# Mutating a nanobody against a DUF1905 domain

The starting design was a 121-residue nanobody (VHH), lying against a DUF1905 domain-containing protein from a Chloroflexota bacterium with its CDR3 and one framework face.

Target: MAIAGRFRGKVRYFRPEQQGGLAVVDIPADVTQELGGLKQMRVRGKLGAAEFISNTMPAGGGVLALSVSRKLLSDAGLAVGDEAEVEIERI

Starting nanobody: QVQLVESGGGSVQAGGSLRLSCAASGYTLRGYDVAWFRQAPGKGDERVAVIDVSTGSANYADSVKGRFTISQDNAKNTVYLQMNSLKPEDTALYYCASWPSSPENFNHVNWGQGTQVTVSS

Numbering is sequential along each chain. Every structure and binding change here was computed, and none was confirmed by measurement.

The nanobody's framework residues Phe37, Tyr95 and Trp111 gathered around target Pro58, while its Asp33 and Arg47 formed salt bridges with target Arg15 and Glu17, respectively. This design was the first incumbent, the one each mutant was built on and compared with until displaced.

## p.Val50Ser + p.Asn107Trp

Val50 in CDR2 rested against target Arg15, and Asn107 in CDR3 against target Ser67 and Ser69. This mutant was predicted to bind far less avidly than the incumbent. No reliable pose emerged, and either mutation could have been responsible.

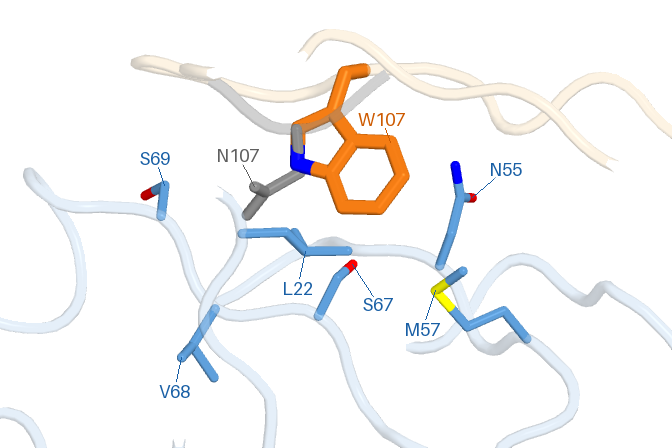
p.Asn107Trp near target Leu22, Ser67 and Ser69, with the old side chain gray, the new one orange and target residues blue. These views use one predicted model apiece and draw its polar contacts as dashes; the text counts only contacts that most of the models share.

## p.Trp99Glu + p.Glu104Trp

In CDR3, Trp99 lay against target Phe14, Arg15, Leu22 and Met57, while Glu104 grazed target Arg70 and Lys71. The pair gave a much weaker predicted hit, with no dependable placement. Putting a charge on that largely greasy patch was a plausible cause, though neither mutation was tested alone.

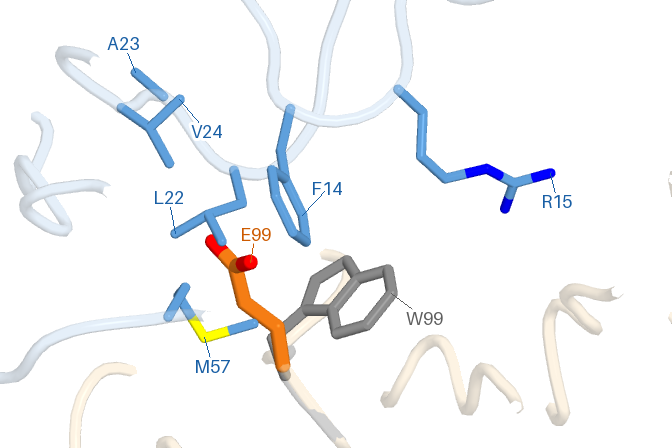
p.Trp99Glu overlaid on the earlier pose, near target Phe14, Leu22 and Met57.

## p.Val50Ile + p.Ser101Gly

Val50 contacted target Arg15, and Ser101 in CDR3 just brushed target Gly21. The predicted effect was much weaker binding. The pose was uncertain, so extra bulk and extra loop flexibility both remained suspects.

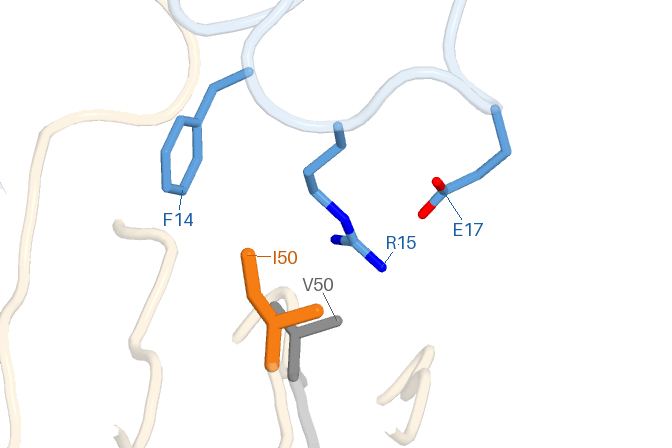
p.Val50Ile beside target Phe14, Arg15 and Glu17.

## p.Asp33Tyr + p.Asn107Val

Asp33 in CDR1 paired with target Arg15, and Asn107 met target Ser67 and Ser69. In the prediction, these mutations severely impaired recognition, leaving no trustworthy pose. One removed a charge and the other an amide, so the blame could not be assigned.

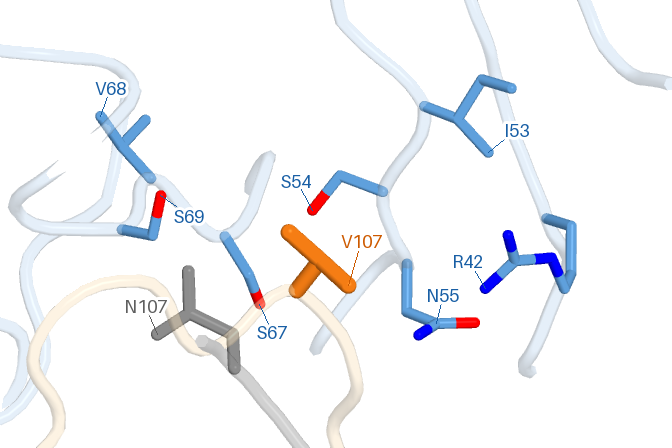
p.Asn107Val overlaid on the earlier pose, near target Ser67, Val68 and Ser69.

## p.Val50Leu

Here only Val50, against target Arg15, changed. The leucine form was predicted to perform far worse than the incumbent. Leu50 still touched that arginine, so the contacts did not explain the drop. With serine and isoleucine also appearing in poor mutants, this site may have needed valine's particular shape.

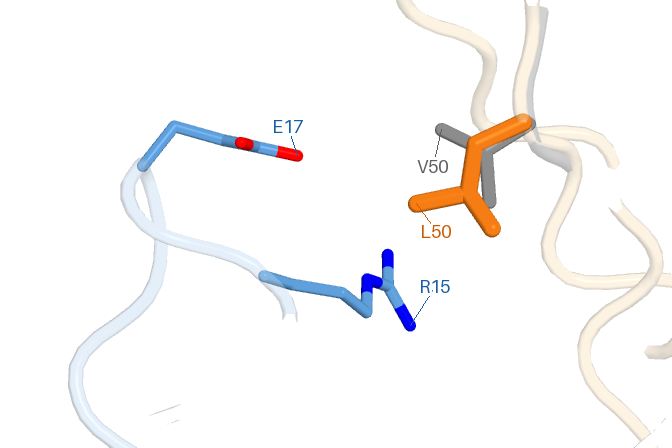
p.Val50Leu beside target Arg15 and Glu17.

## p.Asn107Ser

Asn107 sat against target Ser67 and Ser69. The mutant was expected to bind about as well as the incumbent, which stayed. Ser107 made no persistent contact, but the nanobody's Phe106 now reached target Leu22 and Ser67, perhaps compensating.

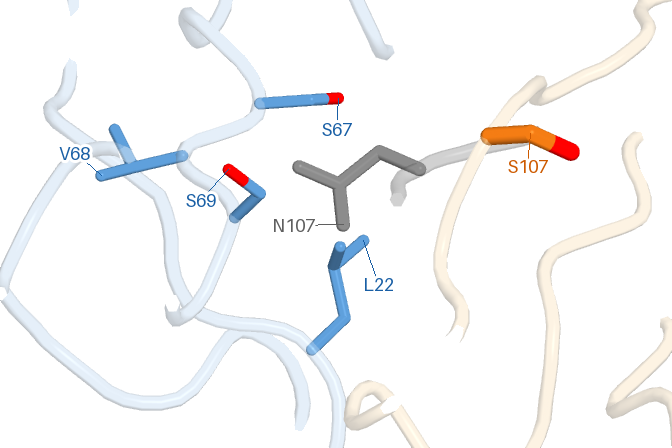
p.Asn107Ser with target Leu22, Ser67 and Ser69.

## p.Pro103Glu

Pro103 in CDR3 leaned on target Gly21 and Leu22. Glutamate made for a much weaker predicted hit, without a credible pose. A carboxylate was probably a poor match for this nonpolar spot.

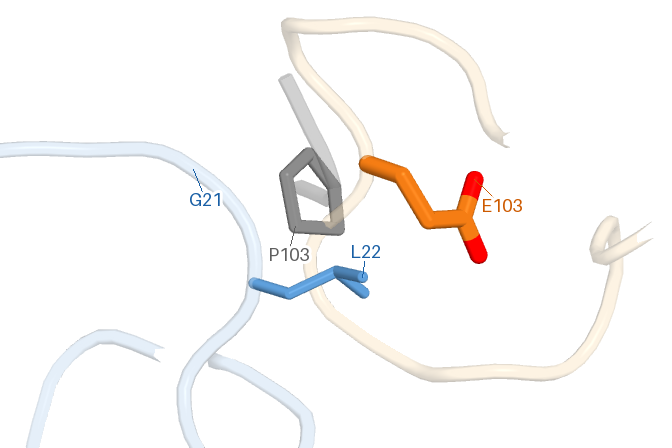
p.Pro103Glu near target Gly21 and Leu22.

## p.Asp33Glu + p.Pro103Met

Asp33 held the salt bridge to target Arg15, and Pro103 touched target Gly21 and Leu22. Predicted binding got stronger, and this mutant became the incumbent.

Glu33 kept the bridge and also lay along the arginine. Met103 reached target Ala23, Ser69, Arg70 and Leu73, while the nanobody's Asn105 gained a backbone hydrogen bond to target Ser69 and contact with target Lys71. Its Asn59 lost touch with target Glu17. Methionine's long nonpolar chain may have anchored CDR3 against the helix carrying target Arg70 and Leu73, but this pair alone could not establish that.

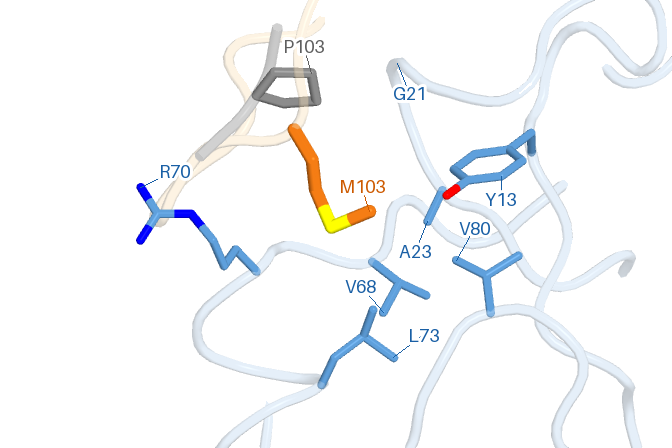
p.Pro103Met among target Ala23, Arg70 and Leu73.

## p.Ser101Asp

Ser101 only skimmed target Gly21. Aspartate was predicted to impair recognition badly. Its own contact stayed marginal, but the nanobody's Met103 left target Leu73, and its Glu104 and Asn105 lost backbone hydrogen bonds to target Arg70 and Ser69. That suggested Ser101 helped shape the loop.

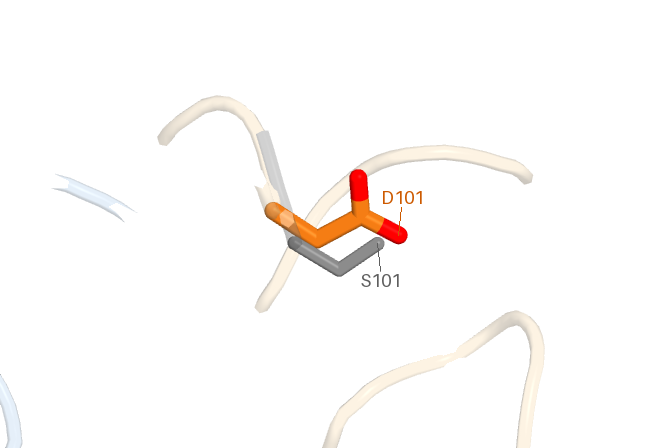
p.Ser101Asp, with no target residue close enough to draw.

## p.Val109Phe

Val109 in CDR3 touched target Met57 and hydrogen-bonded through its backbone to target Gln40. The phenylalanine form performed on a par with the incumbent in the prediction and was not kept. Phe109 retained both interactions and added target Leu22, Asn55 and Ser67. Other contacts came and went, including a loss between the nanobody's Ala97 and target Pro58, so the ring apparently fitted without net benefit.

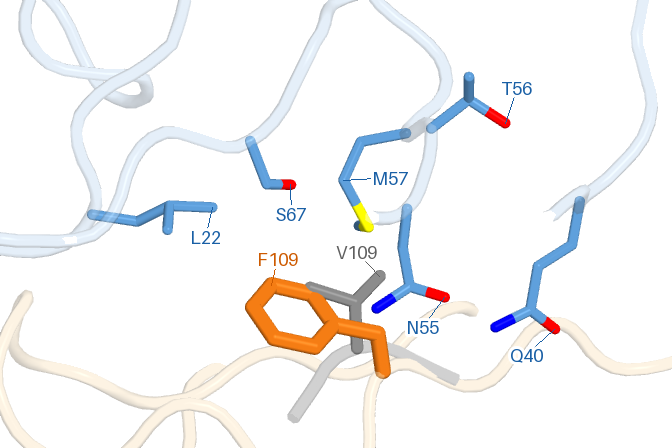
p.Val109Phe among target Leu22, Asn55, Met57 and Ser67.

## p.Glu33Asp

Glu33 lay along target Arg15 and formed a salt bridge with it. The reversion was predicted to bind more avidly and became the incumbent, with Met103 retained.

Asp33 kept the bridge and the nanobody's Asn59 regained target Glu17, although its Ala97 lost target Pro58 and its Met103 lost target Ala23. The shorter acid may have positioned the arginine better. Since only p.Pro103Met now separated this design from the start, methionine earned the credit for the earlier predicted gain.

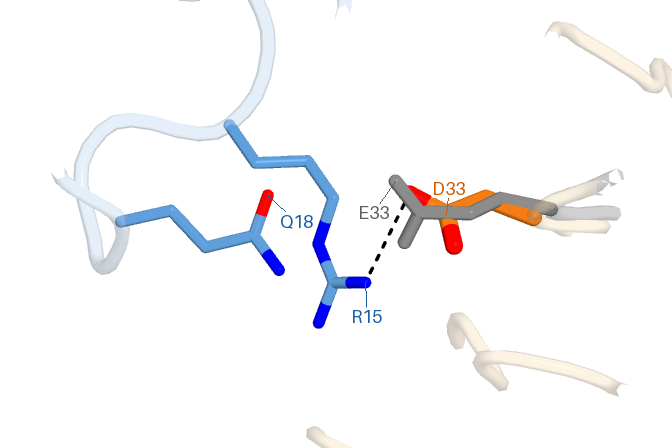
p.Glu33Asp beside target Arg15 and Gln18.

## p.Ser101Gly + p.Phe106Met

These CDR3 residues made only glancing contacts, Ser101 with target Gly21 and Leu22, and Phe106 with target Ser69. The double mutant was a far weaker predicted hit. Gly101 stayed peripheral and Met106 found no lasting partner. The nanobody's Met103 lost target Leu73, and its Glu104 lost the backbone bond to target Arg70. Either mutation might have unsettled the loop.

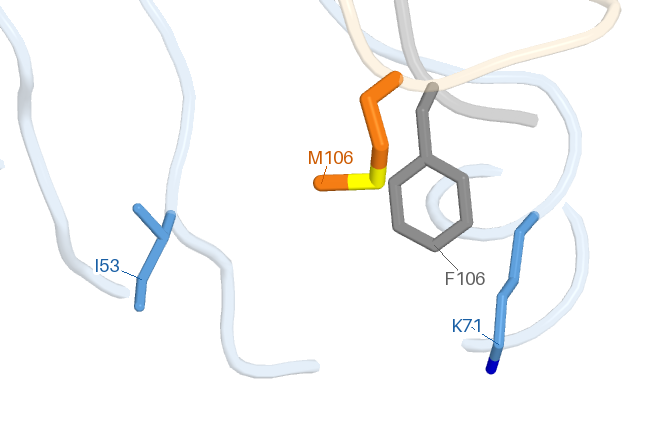
p.Phe106Met with target Ile53 and Lys71.

## p.Asn107Trp

In this incumbent, Asn107 touched target Leu22 and Ser69 and hydrogen-bonded to target Ser67 and the backbone of target Val68. With tryptophan, binding was predicted to get much weaker. No convincing pose was found, perhaps because the large indole could neither fit nor reproduce those bonds.

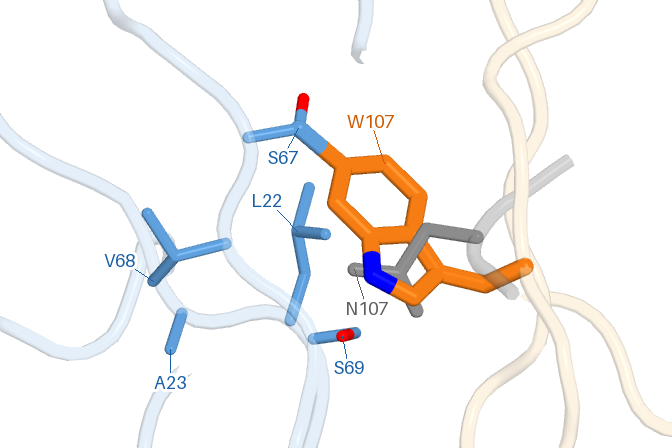
p.Asn107Trp near target Leu22, Ser67, Val68 and Ser69.

## p.Asn107Gly

This mutation removed the Asn107 side chain and its bonds to target Ser67 and Val68. Modelled recognition suffered greatly. Gly107 merely grazed target Ser69, and hydrogen bonds vanished from the nanobody's Met103 and Glu104 to target Arg70, and from its Trp111 to target Thr56. Glycine probably left the loop too loose, whereas serine had been tolerated in the starting design.

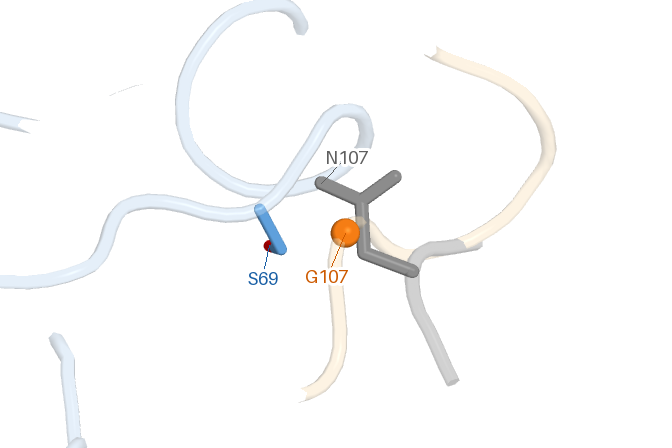
p.Asn107Gly near target Ser69, with the old nanobody overlaid on the new pose.

## p.Asn107Asp

The Asn107 amide, bonded to target Ser67 and Val68, became a similarly sized carboxylate. This form was predicted to perform far worse, and its placement was unreliable. Aspartate's side chain cannot donate hydrogen bonds and is costly to bury, either of which could have mattered.

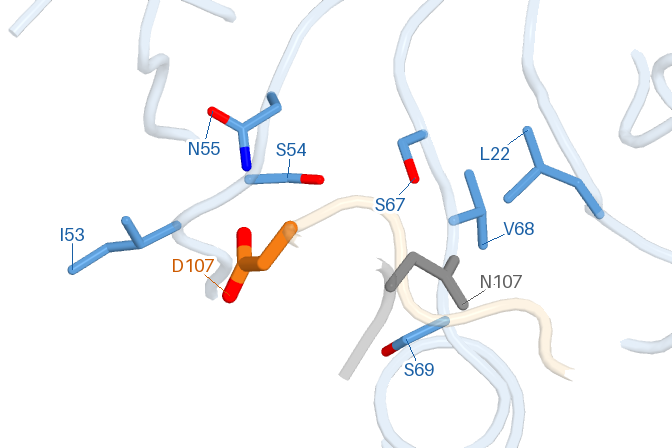
p.Asn107Asp overlaid on the earlier pose, near target Ser67, Val68 and Ser69.

## p.Asp52Tyr

Asp52 in CDR2 sat at the fringe of target Arg15. The mutant was expected to bind far less avidly, and it had no well-defined pose. So light a contact did not explain this, though lost negative charge or crowding near the arginine might have.

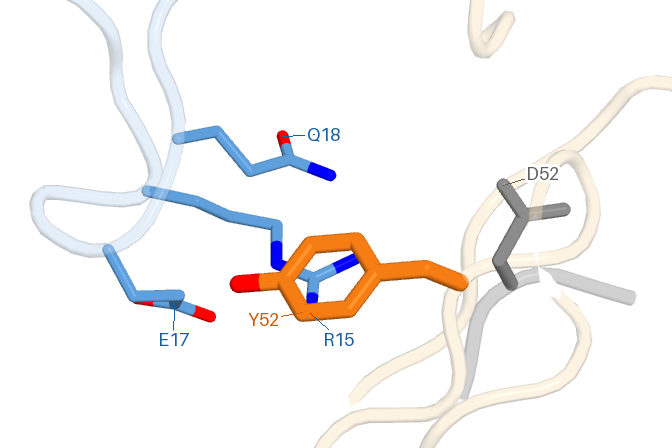
p.Asp52Tyr overlaid on the earlier pose, near target Arg15, Glu17 and Gln18.

## p.Arg30Ser + p.Met103Pro

Arg30 in CDR1 had no regular target partner, while Met103 touched target Arg70 and Leu73 and made a backbone hydrogen bond to that arginine. The result was a much weaker predicted hit.

Ser30 also stayed clear. Pro103 touched target Gly21 and Arg70 but missed Leu73, and the bonds from nanobody positions 103 and 104 to target Arg70 disappeared. Proline's short reach and ring-constrained backbone were the likelier cause, given methionine's earlier gain, although p.Arg30Ser was not tested separately.

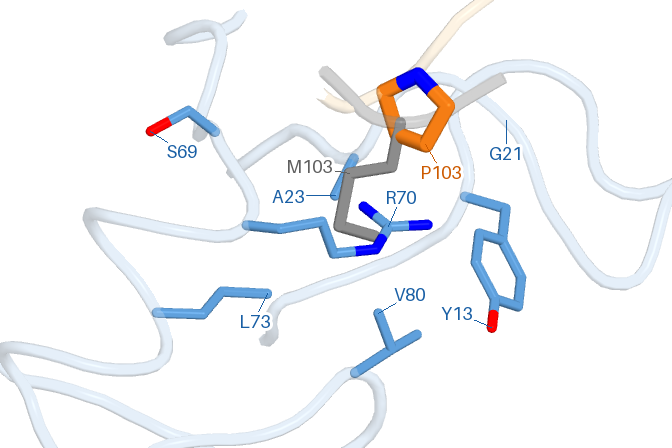
p.Met103Pro among target Gly21, Arg70 and Leu73.

## p.Asp33Tyr

Asp33, the salt-bridge partner of target Arg15, was changed alone. Tyrosine was predicted to impair recognition severely and yielded no believable pose. Since both acids had formed the bridge here, the negative charge probably mattered.

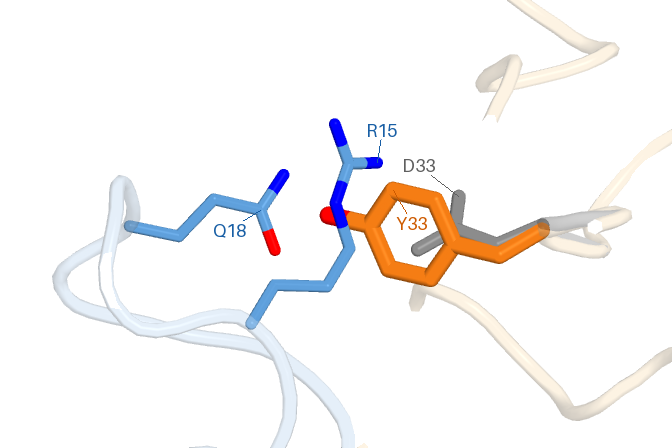
p.Asp33Tyr overlaid on the earlier pose, near target Arg15 and Gln18.

## What this target wants

The best design carried only p.Pro103Met. It had a confidently modelled interface and was predicted to bind far better than the start.

Final nanobody: QVQLVESGGGSVQAGGSLRLSCAASGYTLRGYDVAWFRQAPGKGDERVAVIDVSTGSANYADSVKGRFTISQDNAKNTVYLQMNSLKPEDTALYYCASWPSSMENFNHVNWGQGTQVTVSS

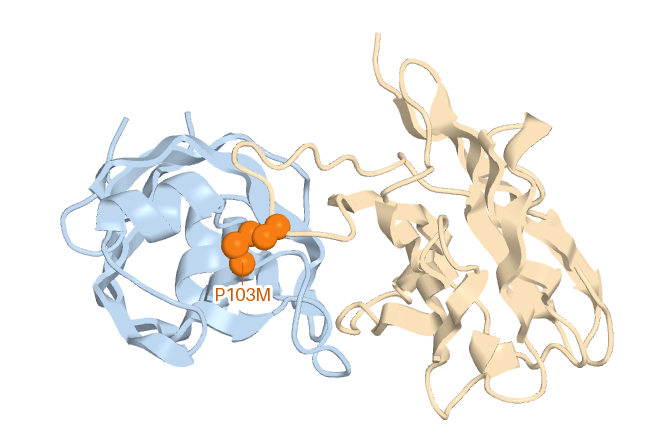
The final complex, with the target pale blue, the nanobody pale orange and the side chain differing from the start as orange spheres.

The predictions favored a long, nonpolar methionine at nanobody position 103, reaching target Arg70 and Leu73, with neighboring backbone hydrogen bonds along target Ser69 and Arg70. At 107 they favored a small, neutral, polar side chain, with asparagine bonding to target Ser67 and Val68. Around target Arg15 they preferred an acid at 33, aspartate over glutamate, along with Val50 and Asp52.

The nanobody's Trp99 covered target Phe14, Leu22 and Met57, and position 109 accepted valine or phenylalanine. Its framework residues Phe37, Asp45, Arg47, Tyr95 and Trp111 also carried the modelled interface but were never varied.

The predictions argued against acids at 101, 103 or 107, tryptophan or glycine at 107, leucine at 50, and tyrosine at 33 or 52. Even residues with little target contact, such as the nanobody's Ser101 and Asp52, were costly to replace.